# Substitutions in a minibinder against a Hermetia illucens fatty-acid binding protein

The starting design is a 63-residue minibinder, an N-terminal loop followed by three helices, set against a cytosolic fatty-acid binding domain protein from Hermetia illucens. Every structure and binding outcome here is computed rather than measured.

Target: MAAWEGKKYKFEKSENFDEYLKALGISTENRQSGTDGNAPASLVKNGDEYEYISTTGSVMKFKPGVEFDIDIYGGQKIRTVVNFETPNKLVMEQKGDKPGKVIREFTNTEMVSTYTFNGVTGVRYYKAI

Starting design: MYKYSEDFTASEIIEDILERAKNGETSESEIEQELIDLLVDNGLQGYVPKFIELGRRARRANQ

Structure prediction before any mutation:
């Protein structure tokens, strides 16, 4: 029984996100650190398929270890795979020409998302509600 | 403001963000922040510069 089952997580705070955005080449002057729009995030198991529902409103459906394409804008497709490293640690990888990785760790009280780019790590914290 | 109450893909949300930019419905900084958050949350951070430029172009087309 995984910690995330039956839970929703609301954005709480970010850590080192100004430096992370700078690494992406984005000006951080007058930008909000972290974003909170916002519906809570959740991870849901539906048969042999999972759904990650983000605070930004997007839903990503996946089977662990099975590669699939995410459609983005203009017909561009980005090869993706999502795996559990442990029952409570989800690793999402983008394998396209600009690879990316998001790690989500779940407890009964929080979800922690870790984002890396070019050696710089940003972190977002979400609290179980 | 949360406007996505149903299941939407990243593609559908990006399309909506850029359409709102094209129609002049949101500020440049709001469009950019929405794109950043969506892309980063989906592991697509390497594409952020591309979509920031697309958002800027969409807004200019409305000028």
């Amino acid at each position: 029984m995984a910690a995330w089952e039956g839970k929703k997580y609301k954005f709480e705070k970010s850590e080192n996100f100004d430096e992370y955005l700078k690494a992406l080449g984005i000006s951080t002057e007058n930008r909000q650190s972290g974003t909170d729009g916002n519906a809570p995030a959740s991870l849901v198991k539906n048969g042999d398929e999972y759904e990650y529902i983000s605070t930004t409103g997007s839903v990503m459906k996946f089977k662990p270890g099975v590669e699939f394409d995410i459609d983005i804008y203009g017909g561009q497709k980005i090869r993706t795979v999502v795996n559990f490293e442990t029952p409570n640690k989800l690793v999402m990888e983008q394998k396209g020409d600009k690879p990316g990785k998001v790690i989500r760790e779940f407890t009964n009280t929080e979800m922690v998302s870790t984002y890396t780019f070019n050696g710089v790590t940003g972190v977002r914290y979400y609290k179980a509600i | 403001m949360y406007k996505y109450s149903e299941d939407f893909t990243a593609s559908e949300i990006i399309e909506d963000i850029l359409e709102r930019a094209k129609n002049g419905e949101t500020s440049e900084s709001e469009i950019e922040q929405e794109l950043i958050d969506l892309l980063v949350d989906n592991g697509l951070q390497g594409y952020v510069p591309k979509f920031i430029e697309l958002g800027r172009r969409a807004r200019r087309a409305n000028q």

The binder's loop runs along target Ala39 and Val59. Helices 1 and 3 lay hydrophobic side chains against target Ile72 and Tyr73, while helix 2 offers acidic side chains to target Arg31, Arg104 and Arg124. Each mutant is made from the running best and compared with it.

## 1. E6K/A10Y/L44I

Is E6K/A10Y/L44I predicted to hurt or help binding?

Result: Neither, so the starting design stays. In helix 3, binder Ile44 keeps leucine's packing on target Ile72 and Ile78 and trades Gln94 for Ile70. Binder Tyr10 adds packing nearby, but Phe8 loses its backbone hydrogen bond to target Val59. The gains and losses may cancel.

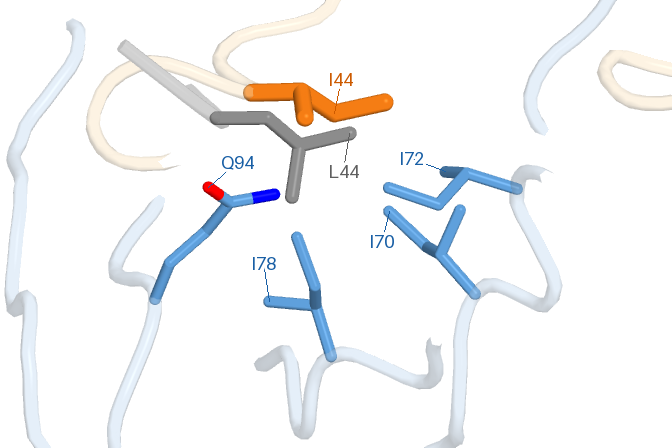
L44I, with the old side chain gray, the new one orange, and target Ile70, Ile72, Ile78 and Gln94 blue. The close-ups each come from a single predicted structure, whose polar contacts are dashed; the text counts only contacts that most of the models share.

## 2. E6G/F8Y

Is it true that E6G/F8Y would leave predicted binding unaffected?

Result: Yes, essentially unaffected, and the mutant is set aside. In the binder's loop, Gly6 gains a backbone hydrogen bond to target Gly57. Binder Tyr8 keeps phenylalanine's bond to target Val59, which involves only backbone atoms.

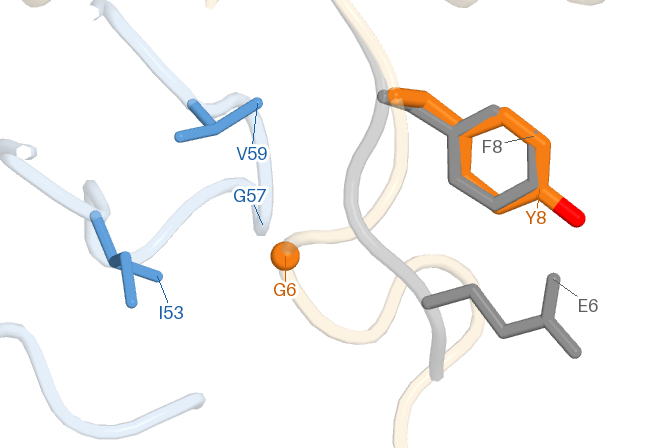
F8Y and E6G beside target Ile53, Gly57 and Val59.

## 3. Y2I/S29W/G46Q

What is the net effect on binding of altering the running best with Y2I/S29W/G46Q?

Result: A predicted net loss. Binder Tyr2 rests on target Ala39, whereas isoleucine finds no steady partner. Binder Trp29 and Gln46 gain hydrogen bonds, to the target's Asn30 backbone and Gln94 respectively, so new contacts do not guarantee a better design.

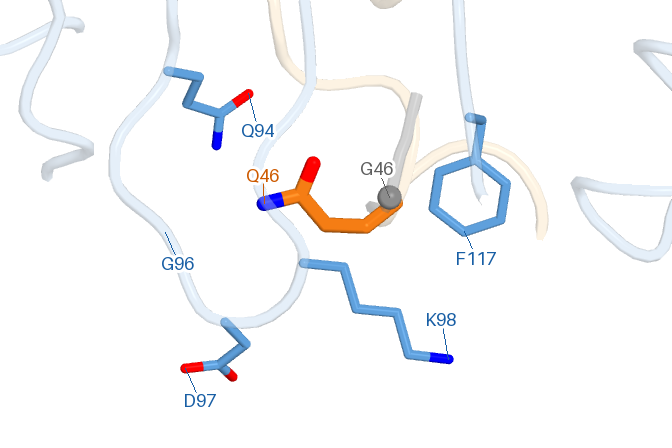
G46Q near target Gln94, Lys98 and Phe117.

## 4. E6K/Q45M/K50E

Is the E6K/Q45M/K50E mutant a stronger binder?

Result: No, it is predicted to bind about as well and is not kept. In helix 3, binder Met45 gives up glutamine's hydrogen bond to the target Thr116 backbone but lies against Tyr20, Tyr115 and Phe117, which may compensate. Binder Glu50 exchanges a hydrogen bond to target Gln76 for a salt bridge with Lys98.

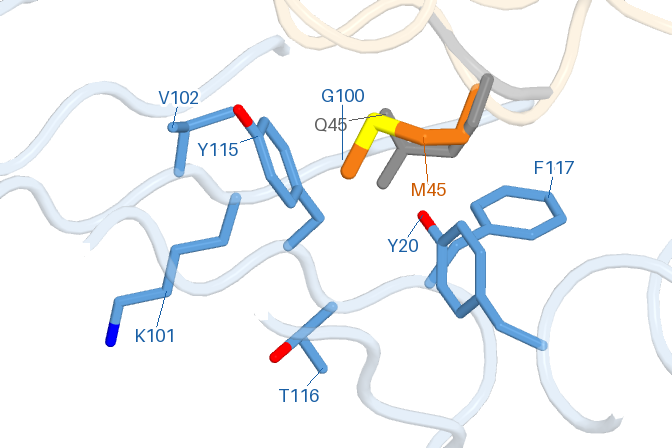
Q45M among target Tyr20, Tyr115, Thr116 and Phe117.

## 5. Y4L/Q45T

How does Y4L/Q45T affect affinity for the target?

Result: Predicted affinity decreases. Binder Thr45 hydrogen-bonds to target Tyr20 but seems too short to reach Leu24 and Thr116 as glutamine does. Binder Asp41 also loses its salt bridge to target Arg104. The new contact between binder Leu4 and target Gly57 apparently cannot offset this.

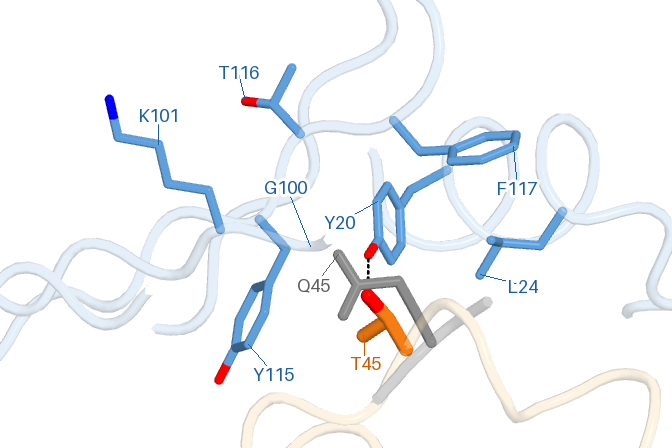
Q45T with target Tyr20, Leu24 and Thr116.

## 6. Y2K/G46K

Would swapping the running best for Y2K/G46K improve our hit?

Result: No, it is a predicted setback. Binder Lys2 loses tyrosine's contact with target Ala39. In helix 3, Lys46 reaches target Phe117, but neighboring binder Tyr47 loses its hydrogen bond to target Asp97. Mutant 3 also changes positions 2 and 46, so either could be responsible.

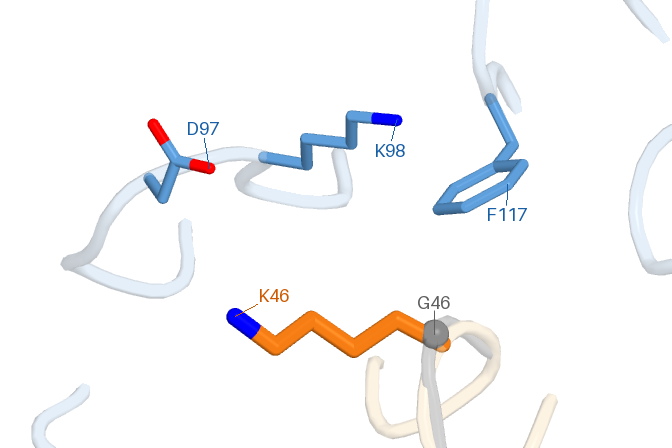
G46K beside target Asp97, Lys98 and Phe117.

## 7. M1L/E6G/K22A

Does M1L/E6G/K22A hurt or help modelled binding?

Result: It helps, and this mutant becomes the running best. The binder's loop forms backbone hydrogen bonds from Gly6, Lys3 and Tyr4 to target Gly57, Gly37 and Asn38 respectively. Binder Leu1 only grazes the target, and Ala22 has no steady contact. A better-seated loop is a plausible cause, though E6G brings no gain in mutant 2 and cannot take the credit alone.

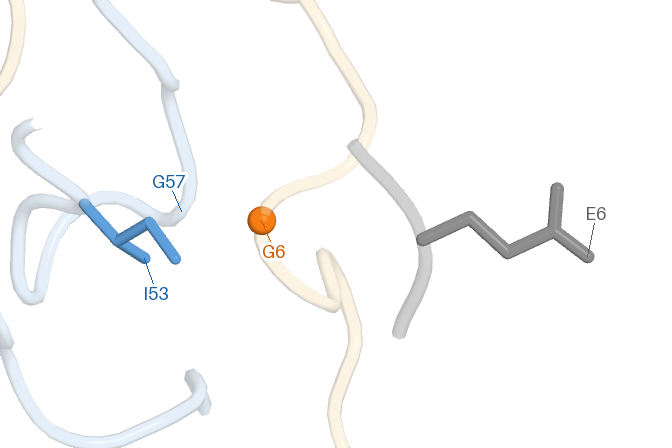
E6G near target Ile53 and Gly57, with the old binder laid onto the new pose.

## 8. Y2K/S5D/F8M

Would Y2K/S5D/F8M leave binding unaffected?

Result: No, binding is expected to drop. Removing binder Tyr2 erases its packing on target Asn38, Ala39 and Pro40, and the backbone bonds from binder Lys3 and Tyr4 also disappear. Binder Met8 retains the bond to target Val59, and binder Asp5 makes little contact, so suspicion falls mainly on Y2K.

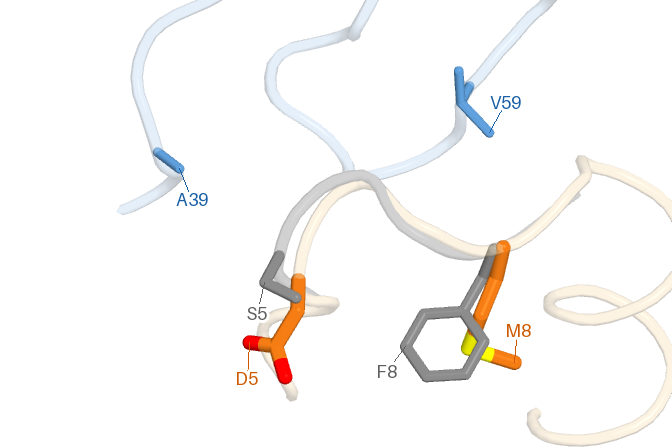
F8M and S5D with target Ala39 and Val59.

## 9. F8Y/V40S

What is the net effect of F8Y/V40S on binding?

Result: A predicted net gain, and both substitutions are carried forward. In helix 2, binder Ser40 replaces valine's nonpolar contact with target Tyr20 by a hydrogen bond, while still touching Tyr115. Binder Ile36 gains contact with target Leu21, although the loop's bonds to target Gly37 and Asn38 are lost. Since F8Y appears in the neutral mutant 2, the small hydroxyl side chain is the likelier contributor.

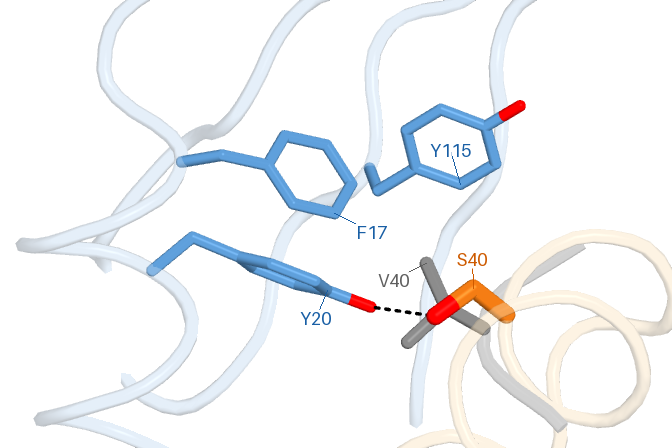
V40S among target Phe17, Tyr20 and Tyr115.

## 10. Y8N/D41E

Does Y8N/D41E make a stronger binder?

Result: No, computed binding is about the same, and the running best stands. The longer binder Glu41 keeps aspartate's salt bridge with target Arg104 and also reaches Arg124 and Tyr126. Meanwhile the loop, now carrying Asn8, loses its backbone bonds to target Gly57 and Val59, possibly cancelling a benefit.

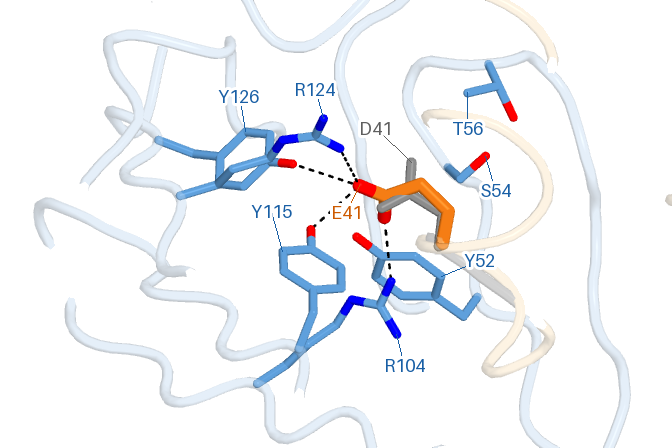
D41E with target Ser54, Arg104, Tyr115, Arg124 and Tyr126.

## 11. T9I/L38Y

What does T9I/L38Y do to affinity?

Result: Modelled affinity decreases. In helix 2, binder Leu38 sits against target Thr56, a contact the bulkier tyrosine loses. Binder Ile9, like threonine, hardly meets the target, yet the loop's backbone bonds to target Gly57 and Val59 vanish. Either substitution might be displacing the loop.

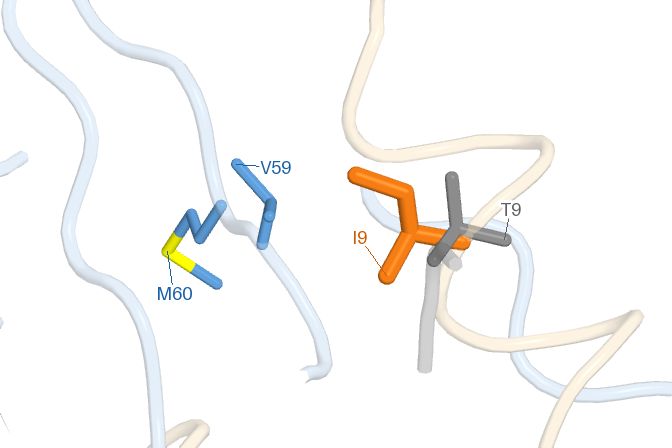
T9I beside target Val59 and Met60.

## 12. L18I/S40V

Would adopting L18I/S40V improve our hit?

Result: No, the prediction is a setback. Binder Ile18 touches target Tyr73 as leucine does. Restoring binder Val40 removes that position's hydrogen bond to target Tyr20, and binder Ile36 parts from target Leu21. This mirrors mutant 9 and supports a preference for serine.

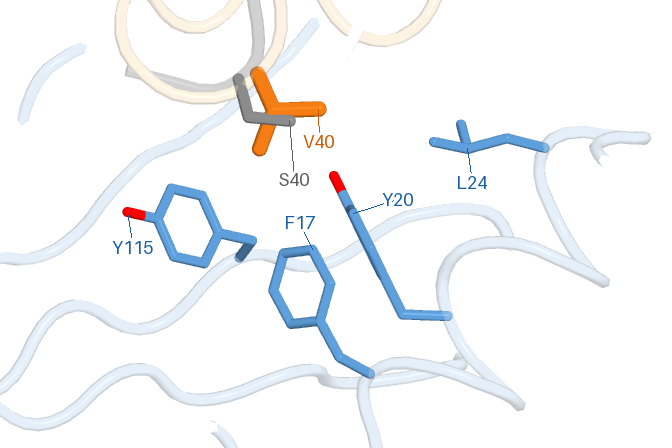
S40V with target Phe17, Tyr20, Leu24 and Tyr115.

## 13. G6L/S29E/D37P

Is G6L/S29E/D37P expected to hurt or help binding?

Result: It hurts. Binder Pro37 cannot form aspartate's salt bridge with target Arg124, and proline may also strain helix 2. Binder Leu6 meets target Ile53 but loses the backbone bond to Gly57, while binder Glu29 finds no steady partner. Their separate costs are unresolved.

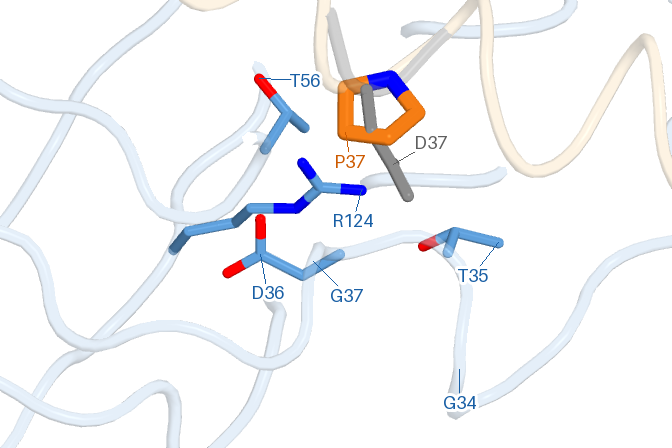
D37P near target Thr35, Asp36, Thr56 and Arg124.

## 14. D37L/N42V

Is it true that D37L/N42V would leave binding unchanged?

Result: No, predicted binding drops sharply. Binder Leu37 lies against target Arg124 without pairing with its charge. Binder Val42 still touches target Met60 and gains a backbone bond to Gln94, but loses asparagine's hydrogen bond to Ser58. This stretch of helix 2 appears to need polar partners for the target's polar groups.

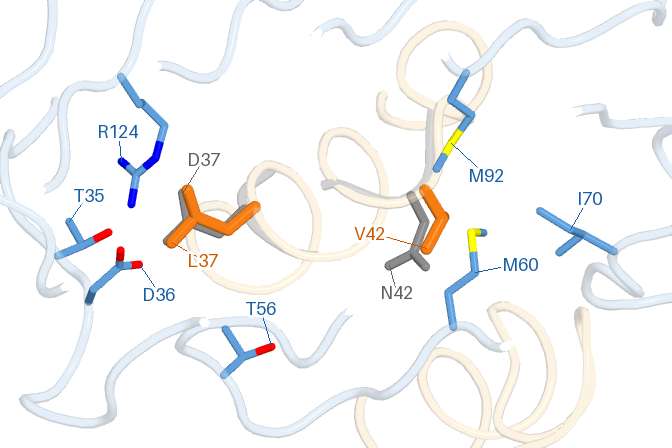
N42V and D37L with target Thr35, Met60 and Arg124.

## 15. Q33E/S40V

What net change in binding follows from Q33E/S40V?

Result: A large predicted loss. Binder Val40 again forfeits the hydrogen bond to target Tyr20, and helix 2 loses packing on target Leu21, Arg31 and Thr35. Binder position 33 only brushes the target as either glutamine or glutamate, so the contacts do not fully explain why the loss exceeds that of mutant 12.

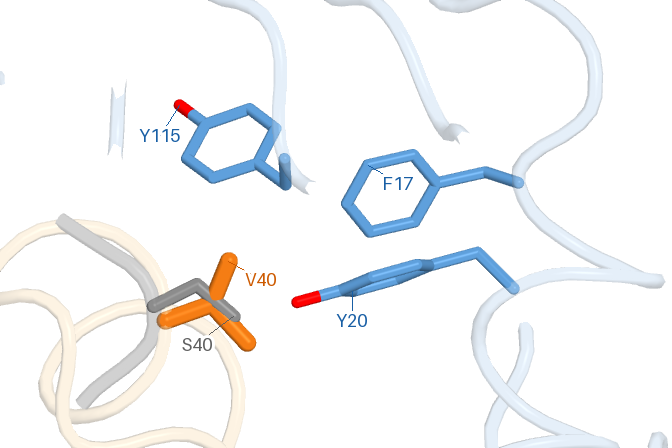
S40V beside target Phe17, Tyr20 and Tyr115.

## 16. Y8Q/Q45M

Is the Y8Q/Q45M mutant a stronger binder?

Result: No, it is modelled to bind about as well and is not adopted. Binder Gln8 preserves the backbone bond to target Val59. Binder Met45 loses hydrogen bonds to the target's Lys101 and Thr116 backbone but adds contact with Tyr115. As in mutant 4, a long nonpolar side chain seems an adequate substitute.

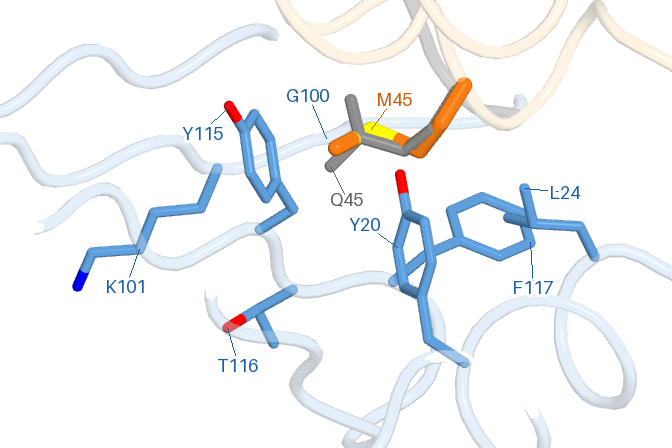
Q45M among target Tyr20, Leu24, Lys101, Tyr115, Thr116 and Phe117.

## 17. A10V/S11L

How does affinity respond to A10V/S11L?

Result: Predicted affinity increases, and this mutant becomes the running best. In helix 1, binder Ser11 only skims the target, whereas leucine settles against target Asp71 and Tyr73. Binder Ile13 and Ile14 also gain packing. Binder Val10 makes only light contact, so fuller hydrophobic coverage by Leu11 is the likelier explanation, though neither substitution is tested alone.

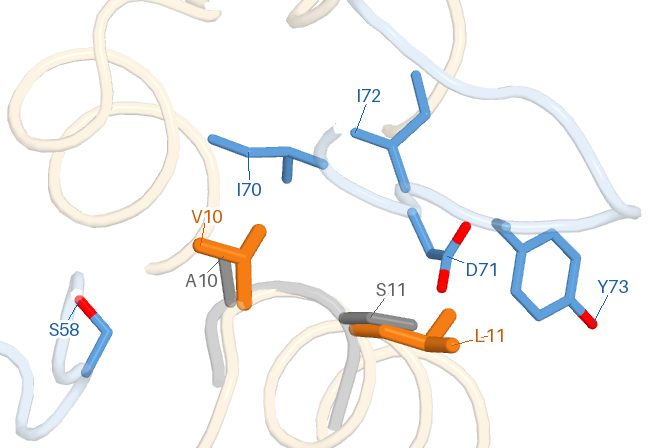
S11L and A10V with target Ser58, Ile70, Asp71, Ile72 and Tyr73.

## 18. L44Y/F51V

Would swapping the running best for L44Y/F51V improve our hit?

Result: No, it is a severe predicted setback. In the running best, binder Leu44 contacts target Ile72, Ile78 and Gln94, and binder Phe51 covers target Ile72 and Tyr73. The mutant cannot be placed reliably on the target, so its contacts are unknown. Tyrosine might crowd one site while valine underfills the other.

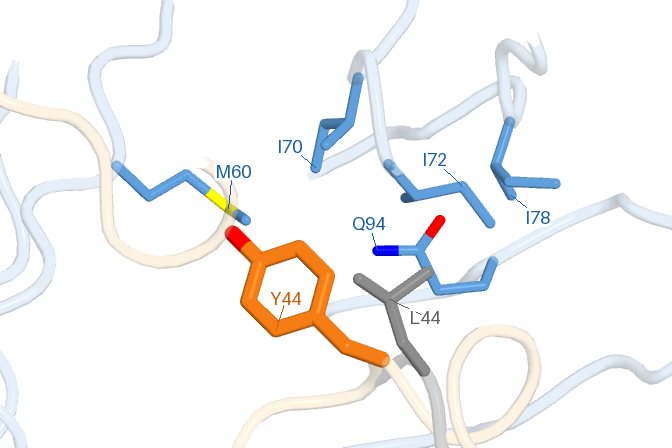
L44Y near target Met60, Ile70, Ile72, Ile78 and Gln94, with the mutant laid onto the earlier design's pose.

## What this target wants from a binder

The best design overall is mutant 17, which carries M1L/E6G/F8Y/A10V/S11L/K22A/V40S. It is predicted to bind far better than the start, with a confidently modelled interface.

Final design: LYKYSGDYTVLEIIEDILERAANGETSESEIEQELIDLLSDNGLQGYVPKFIELGRRARRANQ

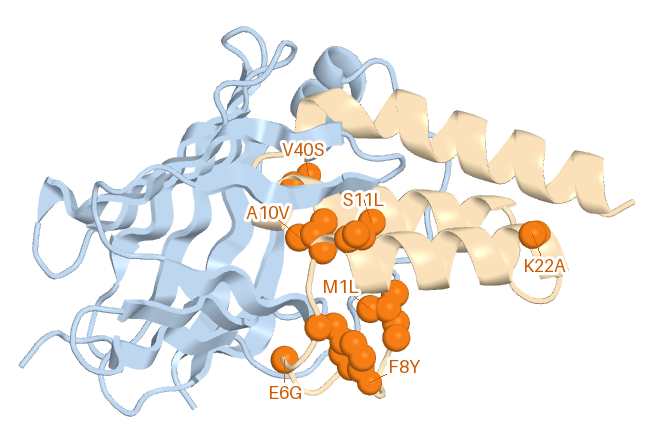
The final complex, with the target pale blue, the binder pale orange, and side chains that differ from the start as orange spheres.

In binder helix 2, the predictions favor a polar center: acidic residues at 37 and 41 for target Arg124 and Arg104, serine at 40 for target Tyr20, and asparagine at 42 for target Ser58. Around target Ile72 and Tyr73, they favor hydrophobic cover from binder Leu11, Ile14, Leu18, Leu44 and Phe51. Binder position 45 appears to suit a long side chain, either glutamine or methionine.

In the binder's loop, they favor keeping Tyr2 and the backbone pairing of positions 6 and 8 with target Gly57 and Val59. Glycine supports that pairing at 6, while several side chains support it at 8.

The predictions argue against replacing binder Tyr2, making 37 or 42 nonpolar, returning 40 to valine, shortening 45 to threonine, or combining tyrosine at 44 with valine at 51. Added bulk at 38 or 46 is also suspect. Because every mutant combines substitutions, each preference for a single position remains an inference.